# Antibody Fv variants against ribosomal protein uL29

The target is large ribosomal subunit protein uL29 from Kosmotoga olearia (residues unprefixed): MKATELQKFTDEELKQMLDDLKRKLMDLRFQLEMNKLTNTSQIKFVKRDIARIKTILRGRELGVRR

The starting Fv (chains H: and L:, each numbered sequentially): VH: QVQLVQSGAEVKKPGASVKVSCKASGYTFTRHFMHWVRQAPGQGLEWMGRIVPDDGKTKYAPRLQDRVTMTRDTSTSTVYMELSSLRSEDTAVYYCARGSEDSIFTIEVWGQGTTVTVSS VL: DVVMTQSPLSLPVTLGQPASISCKSSQSLEYLGFLYYLNWFQQRPGQSPRRLIYKVSNRASGVPDRFSGSGSGTDFTLKISRVEAEDVGVYYCMQSFVGPWTFGQGTRLEIK

Predicted starting complex, target first:
């Protein structure tokens, strides 16, 4: 999801999305270790979305500190 | 026990406004988003918008945003939905509905509904 | 707006038999890392809606395990393994991620 679209969510919504993605990432990694993951590119896309949300939340936190 | 209790039925003429109240109890009022959903007779459900009770910020369905206003009173744990410039197609049951402990992206608790009838 | 299309619109079922309801979105609901915010609700005659399923396949508290949800992309399904008399009502899917949140038109389940 593009960062500009993610900016439209509240902090609470982004934190819920981040938690859901982290749980998905753990599940995908477990499937990979068990040789059950057929679409390994999913891990890359999930990690990218996690990184985007973290960046937005961090930027908002730094703005509050100012 | 979580409850959402809505105000009573309304009969209105075209062009009027209606304000429906929804009193929440049994939980921390400011911890959950409050949604409004309506259902025309014999029809499906239409999401109208939601309010964040903690800060009062709203999001409205674009189709209704020019006519709908949602507010809250934290001292009485009550949300309000006001729909202006009423038309006959606004005849519906109006529900307030609370978000979930399980996810912000769902609706868990529904009020009993308020029937609004718009007739000439 | 994301259009949610249900089929069938009317579903007569014999008691004790399975039922299956389809919900299709006008665009992929895969907005976030292969996560879908897709919900199912039941509305019994004369009652307010009741949540059955959230995030495609998670049953809400107090919902019997004969209800299950599945799907991905644009295609989602609610299944009832054995229909009981209390299951009569209208079933709605709802996408709850992109504003405005949108419901399917509903599926009326009846006992024949």
């Amino acid at each position: 999801m593009k960062a500009t679209e993610l900016q439209k969510f509240t902090d609470e919504e982004l934190k819920q999305m981040l938690d859901d993605l982290k749980r998905k990432l753990m599940d995908l990694r477990f499937q990979l270790e068990m040789n059950k993951l057929t679409n390994t590119s999913q891990i890359k896309f999930v990690k990218r979305d996690i990184a985007r949300i973290k960046t937005i939340l961090r930027g908002r936190e730094l703005g509050v500190r100012r | 026990q979580v409850q959402l209790v809505q105000s009573g039925a309304e009969v209105k003429k075209p062009g009027a406004s209606v304000k429906v109240s929804c009193k929440a109890s049994g939980y921390t009022f400011t911890r959950h988003f409050m949604h409004w959903v309506r259902q025309a007779p014999g029809q499906g459900l239409e999401w109208m918008g939601r309010i964040v009770p903690d800060d009062g910020k709203t999001k409205y369905a674009p189709r209704l945003q020019d006519r709908v206003t949602m507010t809250r009173d934290t001292s009485t744990s009550t949300v309000y939905m006001e729909l202006s410039s009423l038309r006959s197609e606004d005849t519906a049951v109006y529900y307030c509905a609370r978000g979930s402990e399980d996810s912000i992206f769902t609706i868990e608790v529904w009020g009993q509904g308020t029937t609004v009838t718009v007739s000439s | 707006d994301v259009v949610m299309t249900q089929s069938p619109l009317s579903l007569p079922v014999t008691l004790g038999q399975p039922a299956s309801i389809s919900c299709k979105s006008s665009q992929s609901l895969e907005y976030l890392g292969f996560l879908y915010y897709l919900n199912w609700f039941q509305q019994r005659p004369g009652q307010s809606p009741r949540r059955l399923i959230y995030k495609v396949s998670n049953r809400a508290s107090g919902v019997p395990d004969r209800f299950s949800g599945s799907g991905s992309g644009t295609d989602f399904t609610l299944k009832i393994s054995r229909v009981e008399a209390e299951d009569v009502g209208v079933y709605y899917c709802m996408q709850s991620f992109v504003g405005p949140w949108t419901f399917g038109q509903g599926t009326r389940l009846e006992i024949k």

None of these binders has been made or assayed, so all structures and binding effects are computed predictions.

## Step 1: H:Phe33Leu, L:Leu32Ile

Leucine in place of H:Phe33, with isoleucine in place of L:Leu32, is predicted to be neutral. H:Leu33 loses the ring's contact with Glu13, while L:Ile32 keeps Met17, Leu21 and Asp49 and adds Ile53. Loss and gain may cancel, and the starting design remains the running best.

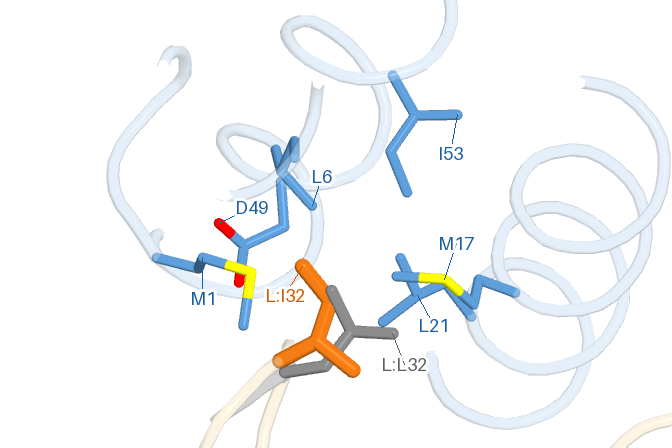
Isoleucine in place of L:Leu32 near Met17, Leu21 and Ile53, with the old side chain gray, the new one orange and target residues blue. The close-ups each come from a single predicted structure, whose polar contacts are dashed; the text goes by what most predictions agree on, which may be fewer bonds.

## Step 2: L:Tyr31Ile, L:Phe97Ile

With isoleucine in place of both L:Tyr31 and L:Phe97, predicted binding is improved. The tyrosine only grazes Met1, whereas L:Ile31 rests against Met1 and Phe9. L:Ile97 gives up Met1 but holds Phe9 and Met17. Together they may fit this hydrophobic patch better, and both carry forward.

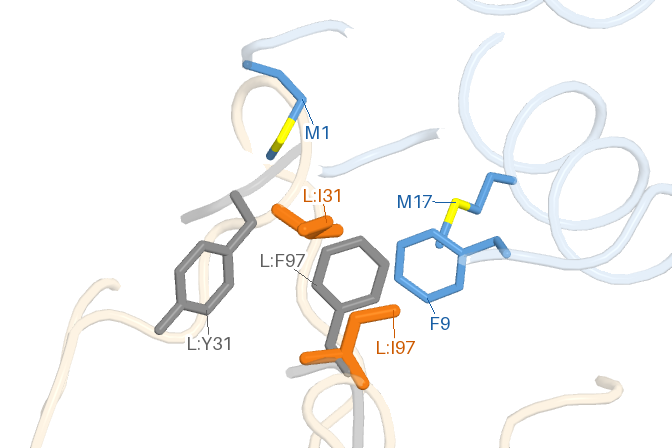
Isoleucines in place of L:Tyr31 and L:Phe97, with Met1, Phe9 and Met17.

## Step 3: L:Ile31Phe, L:Ile97Leu

Phenylalanine in place of L:Ile31 and leucine in place of L:Ile97 are expected to reduce affinity sharply. The ring adds Leu6 and Met17, but L:Leu97 hardly reaches the target, and L:Gly33 loses its backbone hydrogen bond to Asp49. The new combination may shift CDR-L1 out of position.

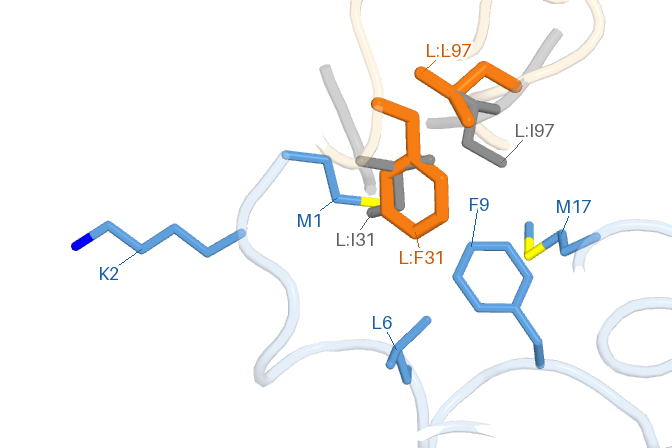
Phenylalanine and leucine in place of L:Ile31 and L:Ile97, near Leu6, Phe9 and Met17.

## Step 4: H:Ile104Asp, L:Gly33Trp

With aspartate in place of H:Ile104 and tryptophan in place of L:Gly33, the modelled interaction gets weaker. In CDR-H3, the isoleucine lies against Glu12 and Glu13, its backbone bonded to Gln16. Aspartate keeps only Glu12, bringing two negative charges together. That repulsion may outweigh the tryptophan's new contact with Phe45.

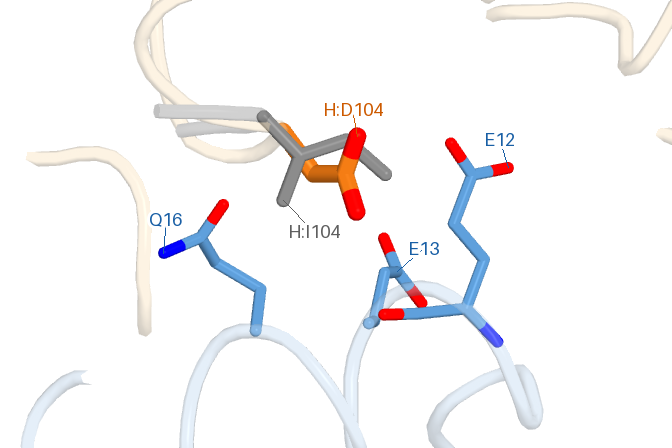
Aspartate in place of H:Ile104, with Glu12, Glu13 and Gln16.

## Step 5: H:Lys59Asn, L:Gly33Met, L:Ile97Met

Asparagine in place of H:Lys59, plus methionine in place of both L:Gly33 and L:Ile97, leaves predicted binding unchanged. The lysine has only marginal contacts to lose. L:Met33 takes over Phe45 from L:Phe34 and preserves the backbone bond to Asp49, while L:Met97 keeps Met17 but loses Phe9. This looks like an even trade, and none is kept.

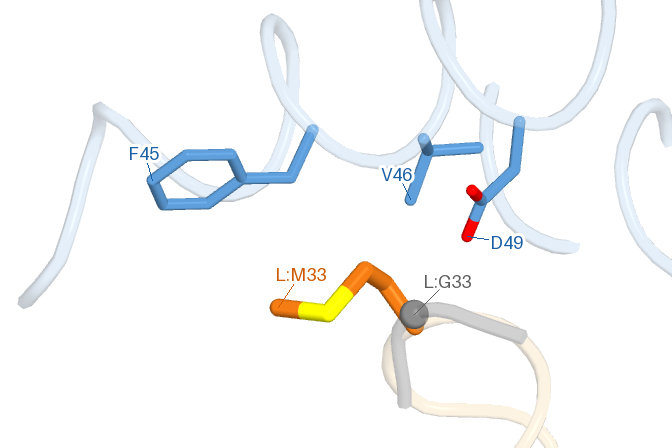
Methionine in place of L:Gly33, with Phe45, Val46 and Asp49.

## Step 6: H:Ser103Asp, L:Phe34Gly, L:Leu35Met

Aspartate in place of H:Ser103, glycine in place of L:Phe34 and methionine in place of L:Leu35 are predicted to be strongly deleterious. In the running best, the serine brushes Gln16, the phenylalanine meets Gln42 and Phe45, and the leucine covers Asp20 and Leu21. The variant cannot be placed reliably on the target, so its contacts offer no explanation.

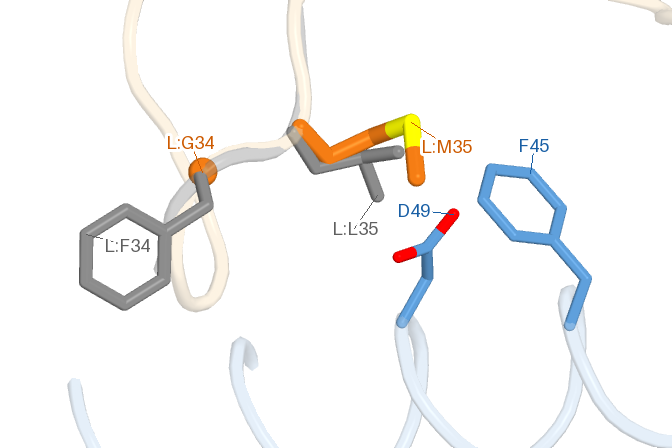
Glycine and methionine in place of L:Phe34 and L:Leu35, with Phe45 and Asp49, the old binder overlaid on the new pose.

## Step 7: H:His32Ile, L:Leu35Met

The variant with isoleucine in place of H:His32 and methionine in place of L:Leu35 is expected to be a weaker binder. Neither residue at H:32 engages the target steadily. L:Met35 stays on Asp20 but exchanges Leu21 for Lys24. Losing that hydrophobic partner plausibly costs more than a new H:Arg50 salt bridge to Glu13 returns.

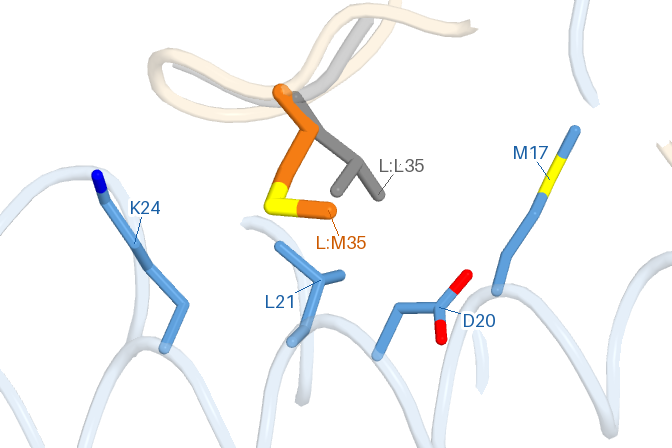
Methionine in place of L:Leu35, with Asp20, Leu21 and Lys24.

## Step 8: H:Ser103Asp, L:Phe34Gly, L:Ile97Leu

With aspartate in place of H:Ser103, glycine in place of L:Phe34 and leucine in place of L:Ile97, predicted binding is reduced. Glycine gives up Gln42 and Phe45, and L:Leu97 retains Phe9 without Met17. New backbone hydrogen bonds to Gln16 and Lys24 apparently fail to compensate. No replacement is isolated, though leucine at L:97 also loses Met17 in step 3.

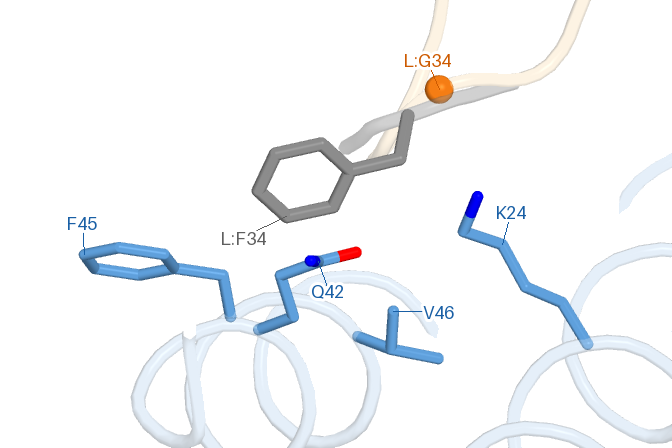
Glycine in place of L:Phe34, with Lys24, Gln42 and Phe45.

## Step 9: L:Ile31Met, L:Leu32Ile

Methionine in place of L:Ile31 and isoleucine in place of L:Leu32 are expected to enhance affinity. L:Met31 leaves Phe9 but forms a backbone-to-backbone hydrogen bond with Met1. L:Ile32 holds Leu21, Asp49 and Ile53 while dropping Leu6 and Met17. The bond may help anchor the target's N terminus, but with less packing overall, the contacts explain the gain only partly. Both replacements enter the running best.

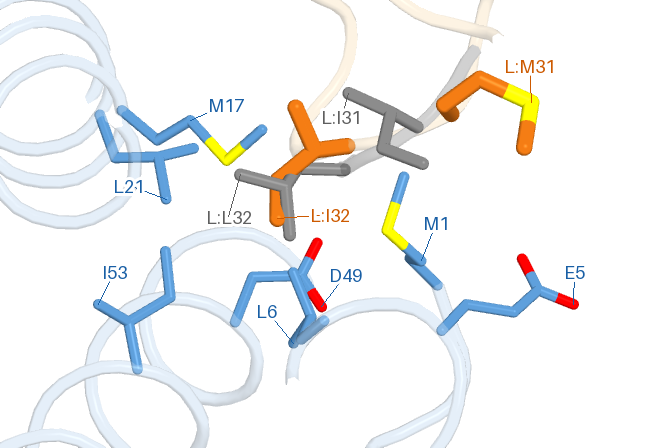
Methionine and isoleucine in place of L:Ile31 and L:Leu32, near Met1, Leu21 and Ile53.

## Step 10: H:Ile104Pro, L:Met31Ile, L:Phe34Gly

With proline in place of H:Ile104, isoleucine in place of L:Met31 and glycine in place of L:Phe34, the modelled interaction gets much weaker. Position H:104 moves from Glu12 and Glu13 to Gln16 and Asp20, and neighboring H:Phe105 loses Phe9 and Gln16, suggesting that proline's rigid backbone reshapes CDR-H3. Glycine again sheds Gln42 and Phe45, while L:Ile31 preserves the Met1 bond.

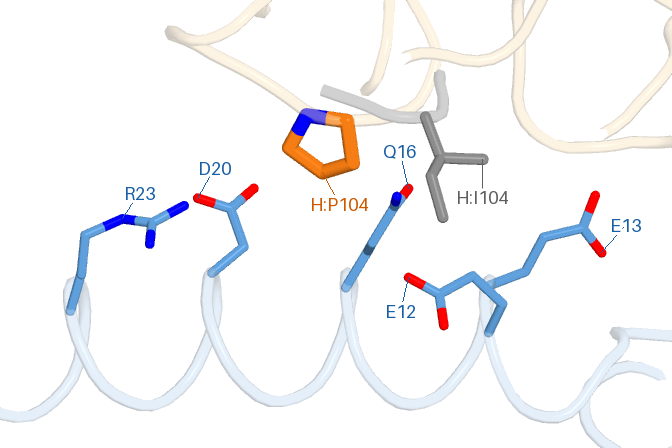
Proline in place of H:Ile104, with Glu12, Glu13, Gln16 and Asp20.

## Step 11: L:Met31Leu, L:Tyr37Asn

Leucine in place of L:Met31, with asparagine in place of L:Tyr37, is predicted to be highly deleterious. The tyrosine leans on Asp20 and hydrogen-bonds to it, across a gap that asparagine seems too short to span. L:Leu31 gains Phe9 and Met17 but loses the backbone bond to Met1, so either replacement could contribute.

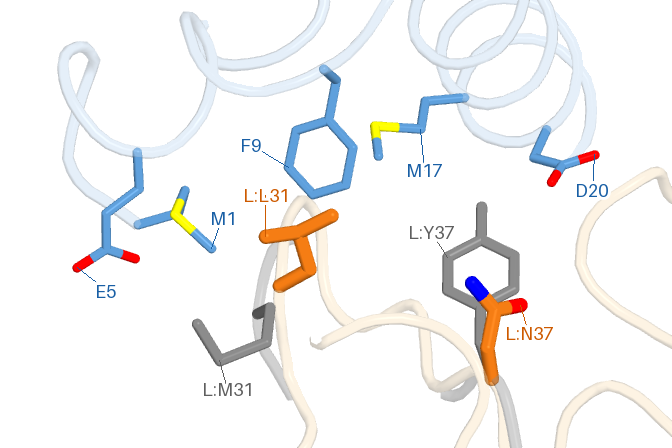
Leucine and asparagine in place of L:Met31 and L:Tyr37, near Met1, Phe9 and Asp20.

## Step 12: H:Arg50His, H:Asp102His

Histidine in place of both H:Arg50 and H:Asp102 is expected to reduce affinity. Both original residues only skim the target. H:His102 gains a backbone bond to Gln16, but H:His50 makes no lasting contact, and other heavy-chain contacts with Lys8, Glu12 and Glu13 disappear. Arginine may supply useful positive charge near these glutamates.

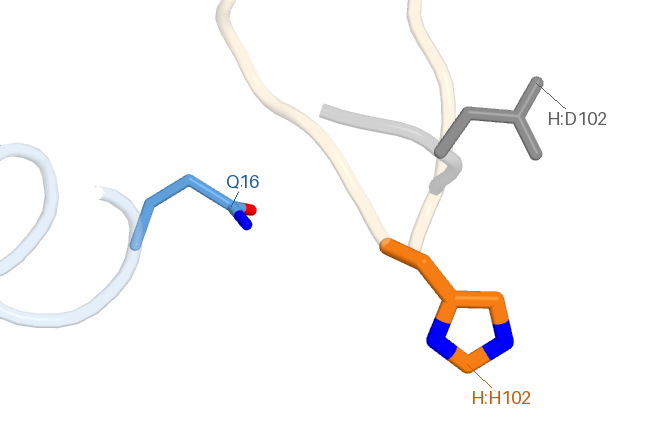
Histidine in place of H:Asp102, with Gln16.

## Step 13: H:Ile104Arg, L:Ile32Phe

With arginine in place of H:Ile104 and phenylalanine in place of L:Ile32, predicted binding is essentially unchanged. Arginine lies along Glu12, Glu13 and Gln16 without forming a salt bridge. The ring gains Met1, Leu6 and Met17 but leaves Ile53, and CDR-L1 loses its backbone bonds to Met1 and Asp49. Broader packing may merely offset those losses, and the step 9 design stays.

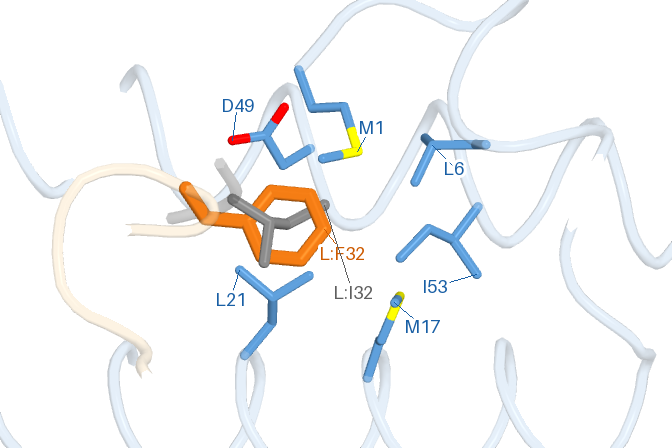
Phenylalanine in place of L:Ile32, with Met1, Leu6, Met17 and Leu21.

## Step 14: H:Phe33Arg, L:Met31Ile

With arginine in place of H:Phe33 and isoleucine in place of L:Met31, the modelled interaction gets stronger. In CDR-H1, arginine keeps the ring's packing against Glu13 and adds a salt bridge to it, plus a hydrogen bond to Thr10. L:Ile31 loses the Met1 bond and sits loosely. Charge pairing is a plausible reason for the gain, though arginine is not tried alone. Both carry forward.

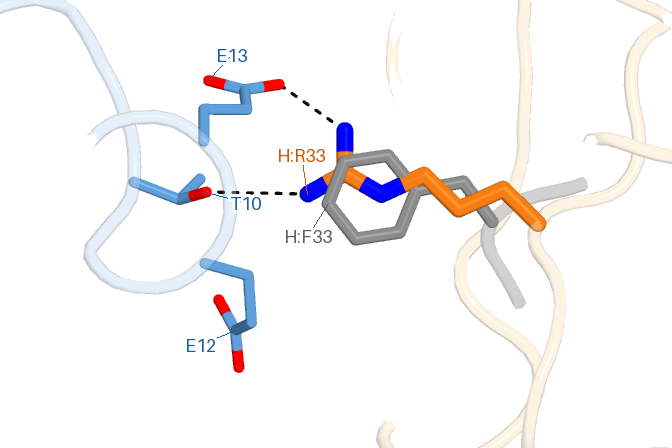
Arginine in place of H:Phe33, with Thr10, Glu12 and Glu13.

## Step 15: L:Ile31Tyr, L:Ile32Leu

Tyrosine in place of L:Ile31 and leucine in place of L:Ile32 are predicted to be neutral. Tyrosine settles against Met1 and Phe9, leucine trades Leu6 for Met1, and H:Arg33 loses its Thr10 bond. This part of CDR-L1 seems to accept several hydrophobic combinations, and the running best stands.

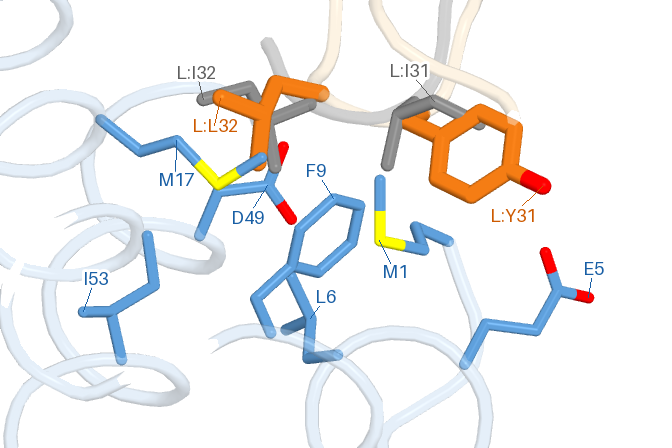
Tyrosine and leucine in place of L:Ile31 and L:Ile32, near Met1, Phe9 and Met17.

## Step 16: H:Arg33Tyr, H:Ser103Thr, L:Tyr37Asn

The variant with tyrosine in place of H:Arg33, threonine in place of H:Ser103 and asparagine in place of L:Tyr37 is expected to be a far weaker binder. H:Tyr33 keeps the Thr10 bond but cannot form the Glu13 salt bridge, which H:Lys59 takes up. Threonine, like serine, scarcely meets Gln16. L:Asn37 loses Met17 and Asp20, and the parallel with step 11 suggests that L:Tyr37 is an anchor.

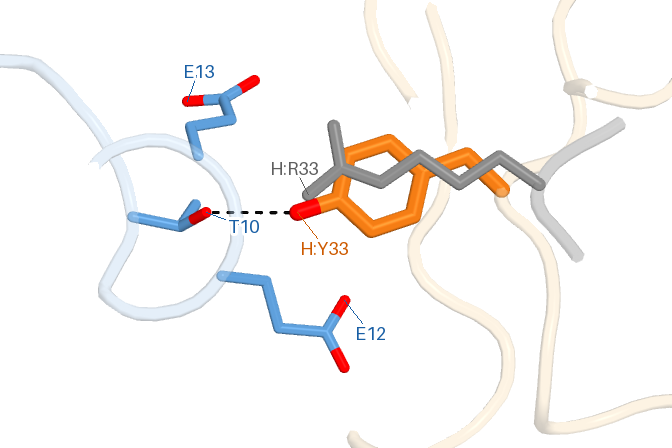
Tyrosine in place of H:Arg33, with Thr10, Glu12 and Glu13.

## Step 17: L:Ile32Leu, L:Gly33Ser, L:Phe34Gly

With leucine in place of L:Ile32, serine in place of L:Gly33 and glycine in place of L:Phe34, predicted binding is slightly improved. Leucine exchanges Leu6 for Asp49 and Ile53. Serine keeps the backbone bond to Asp49, adds one through its hydroxyl, and contacts Phe45 and Val46. It may thereby cover for the missing ring, as L:Gly33 could not in earlier L:Gly34 variants. All three are kept.

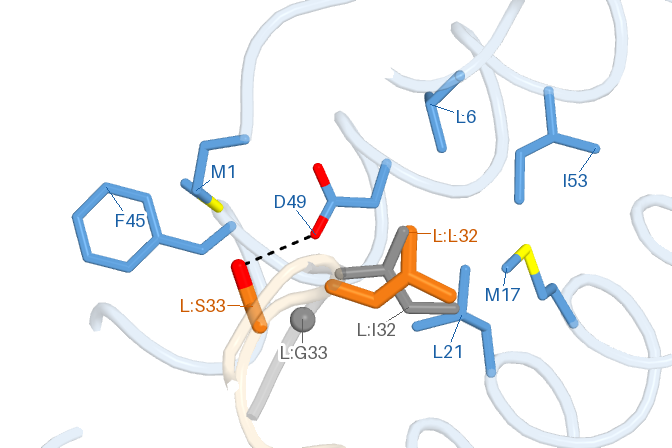
Leucine and serine in place of L:Ile32 and L:Gly33, near Leu21, Phe45 and Asp49.

## Step 18: H:Arg33Lys, H:Ile104Gln, L:Lys55Asn

Lysine in place of H:Arg33, glutamine in place of H:Ile104 and asparagine in place of L:Lys55 are predicted to be deleterious. H:Lys33 retains the Glu13 salt bridge but lacks arginine's packing and Thr10 bond. Glutamine packs much as isoleucine does, without the backbone bond to Gln16, and L:Asn55 forfeits the salt bridge to Asp20. Any of these losses could contribute.

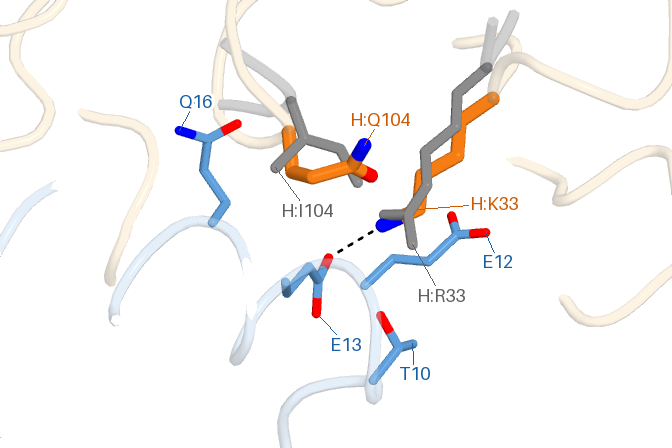
Lysine and glutamine in place of H:Arg33 and H:Ile104, near Thr10, Glu13 and Gln16.

## The final design

The step 17 design is the overall best and is expected to be a far stronger binder than the start, from which it differs by H:Arg33, L:Ile31, L:Ser33, L:Gly34 and L:Ile97.

Its sequence: VH: QVQLVQSGAEVKKPGASVKVSCKASGYTFTRHRMHWVRQAPGQGLEWMGRIVPDDGKTKYAPRLQDRVTMTRDTSTSTVYMELSSLRSEDTAVYYCARGSEDSIFTIEVWGQGTTVTVSS VL: DVVMTQSPLSLPVTLGQPASISCKSSQSLEILSGLYYLNWFQQRPGQSPRRLIYKVSNRASGVPDRFSGSGSGTDFTLKISRVEAEDVGVYYCMQSIVGPWTFGQGTRLEIK

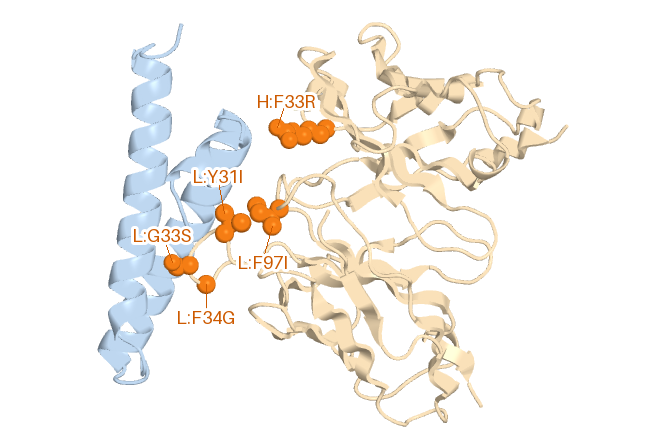
The final complex, with the target pale blue, the binder pale orange and side chains that differ from the start as orange spheres.

## What uL29 wants from a binder

On the hydrophobic surface formed by Met1, Phe9, Met17, Leu21 and Ile53, the predictions favor nonpolar partners: isoleucine at L:97, leucine at L:35, and leucine or isoleucine at L:32, with some latitude at L:31. H:Phe105 also covers Met17, though it is never varied.

At the surrounding acidic residues, they favor positive charges and hydrogen-bond donors: arginine at H:33 for Glu13 and nearby Thr10, tyrosine at L:37 and lysine at L:55 for Asp20, and serine at L:33 for Asp49. Isoleucine at H:104 suits the stretch along Glu12, Glu13 and Gln16.

They disfavor aspartate or proline at H:104, asparagine at L:37, methionine at L:35, leucine at L:97, and removing L:Phe34 with nothing else to cover Phe45. Each of these preferences is inferred from replacements made in combination.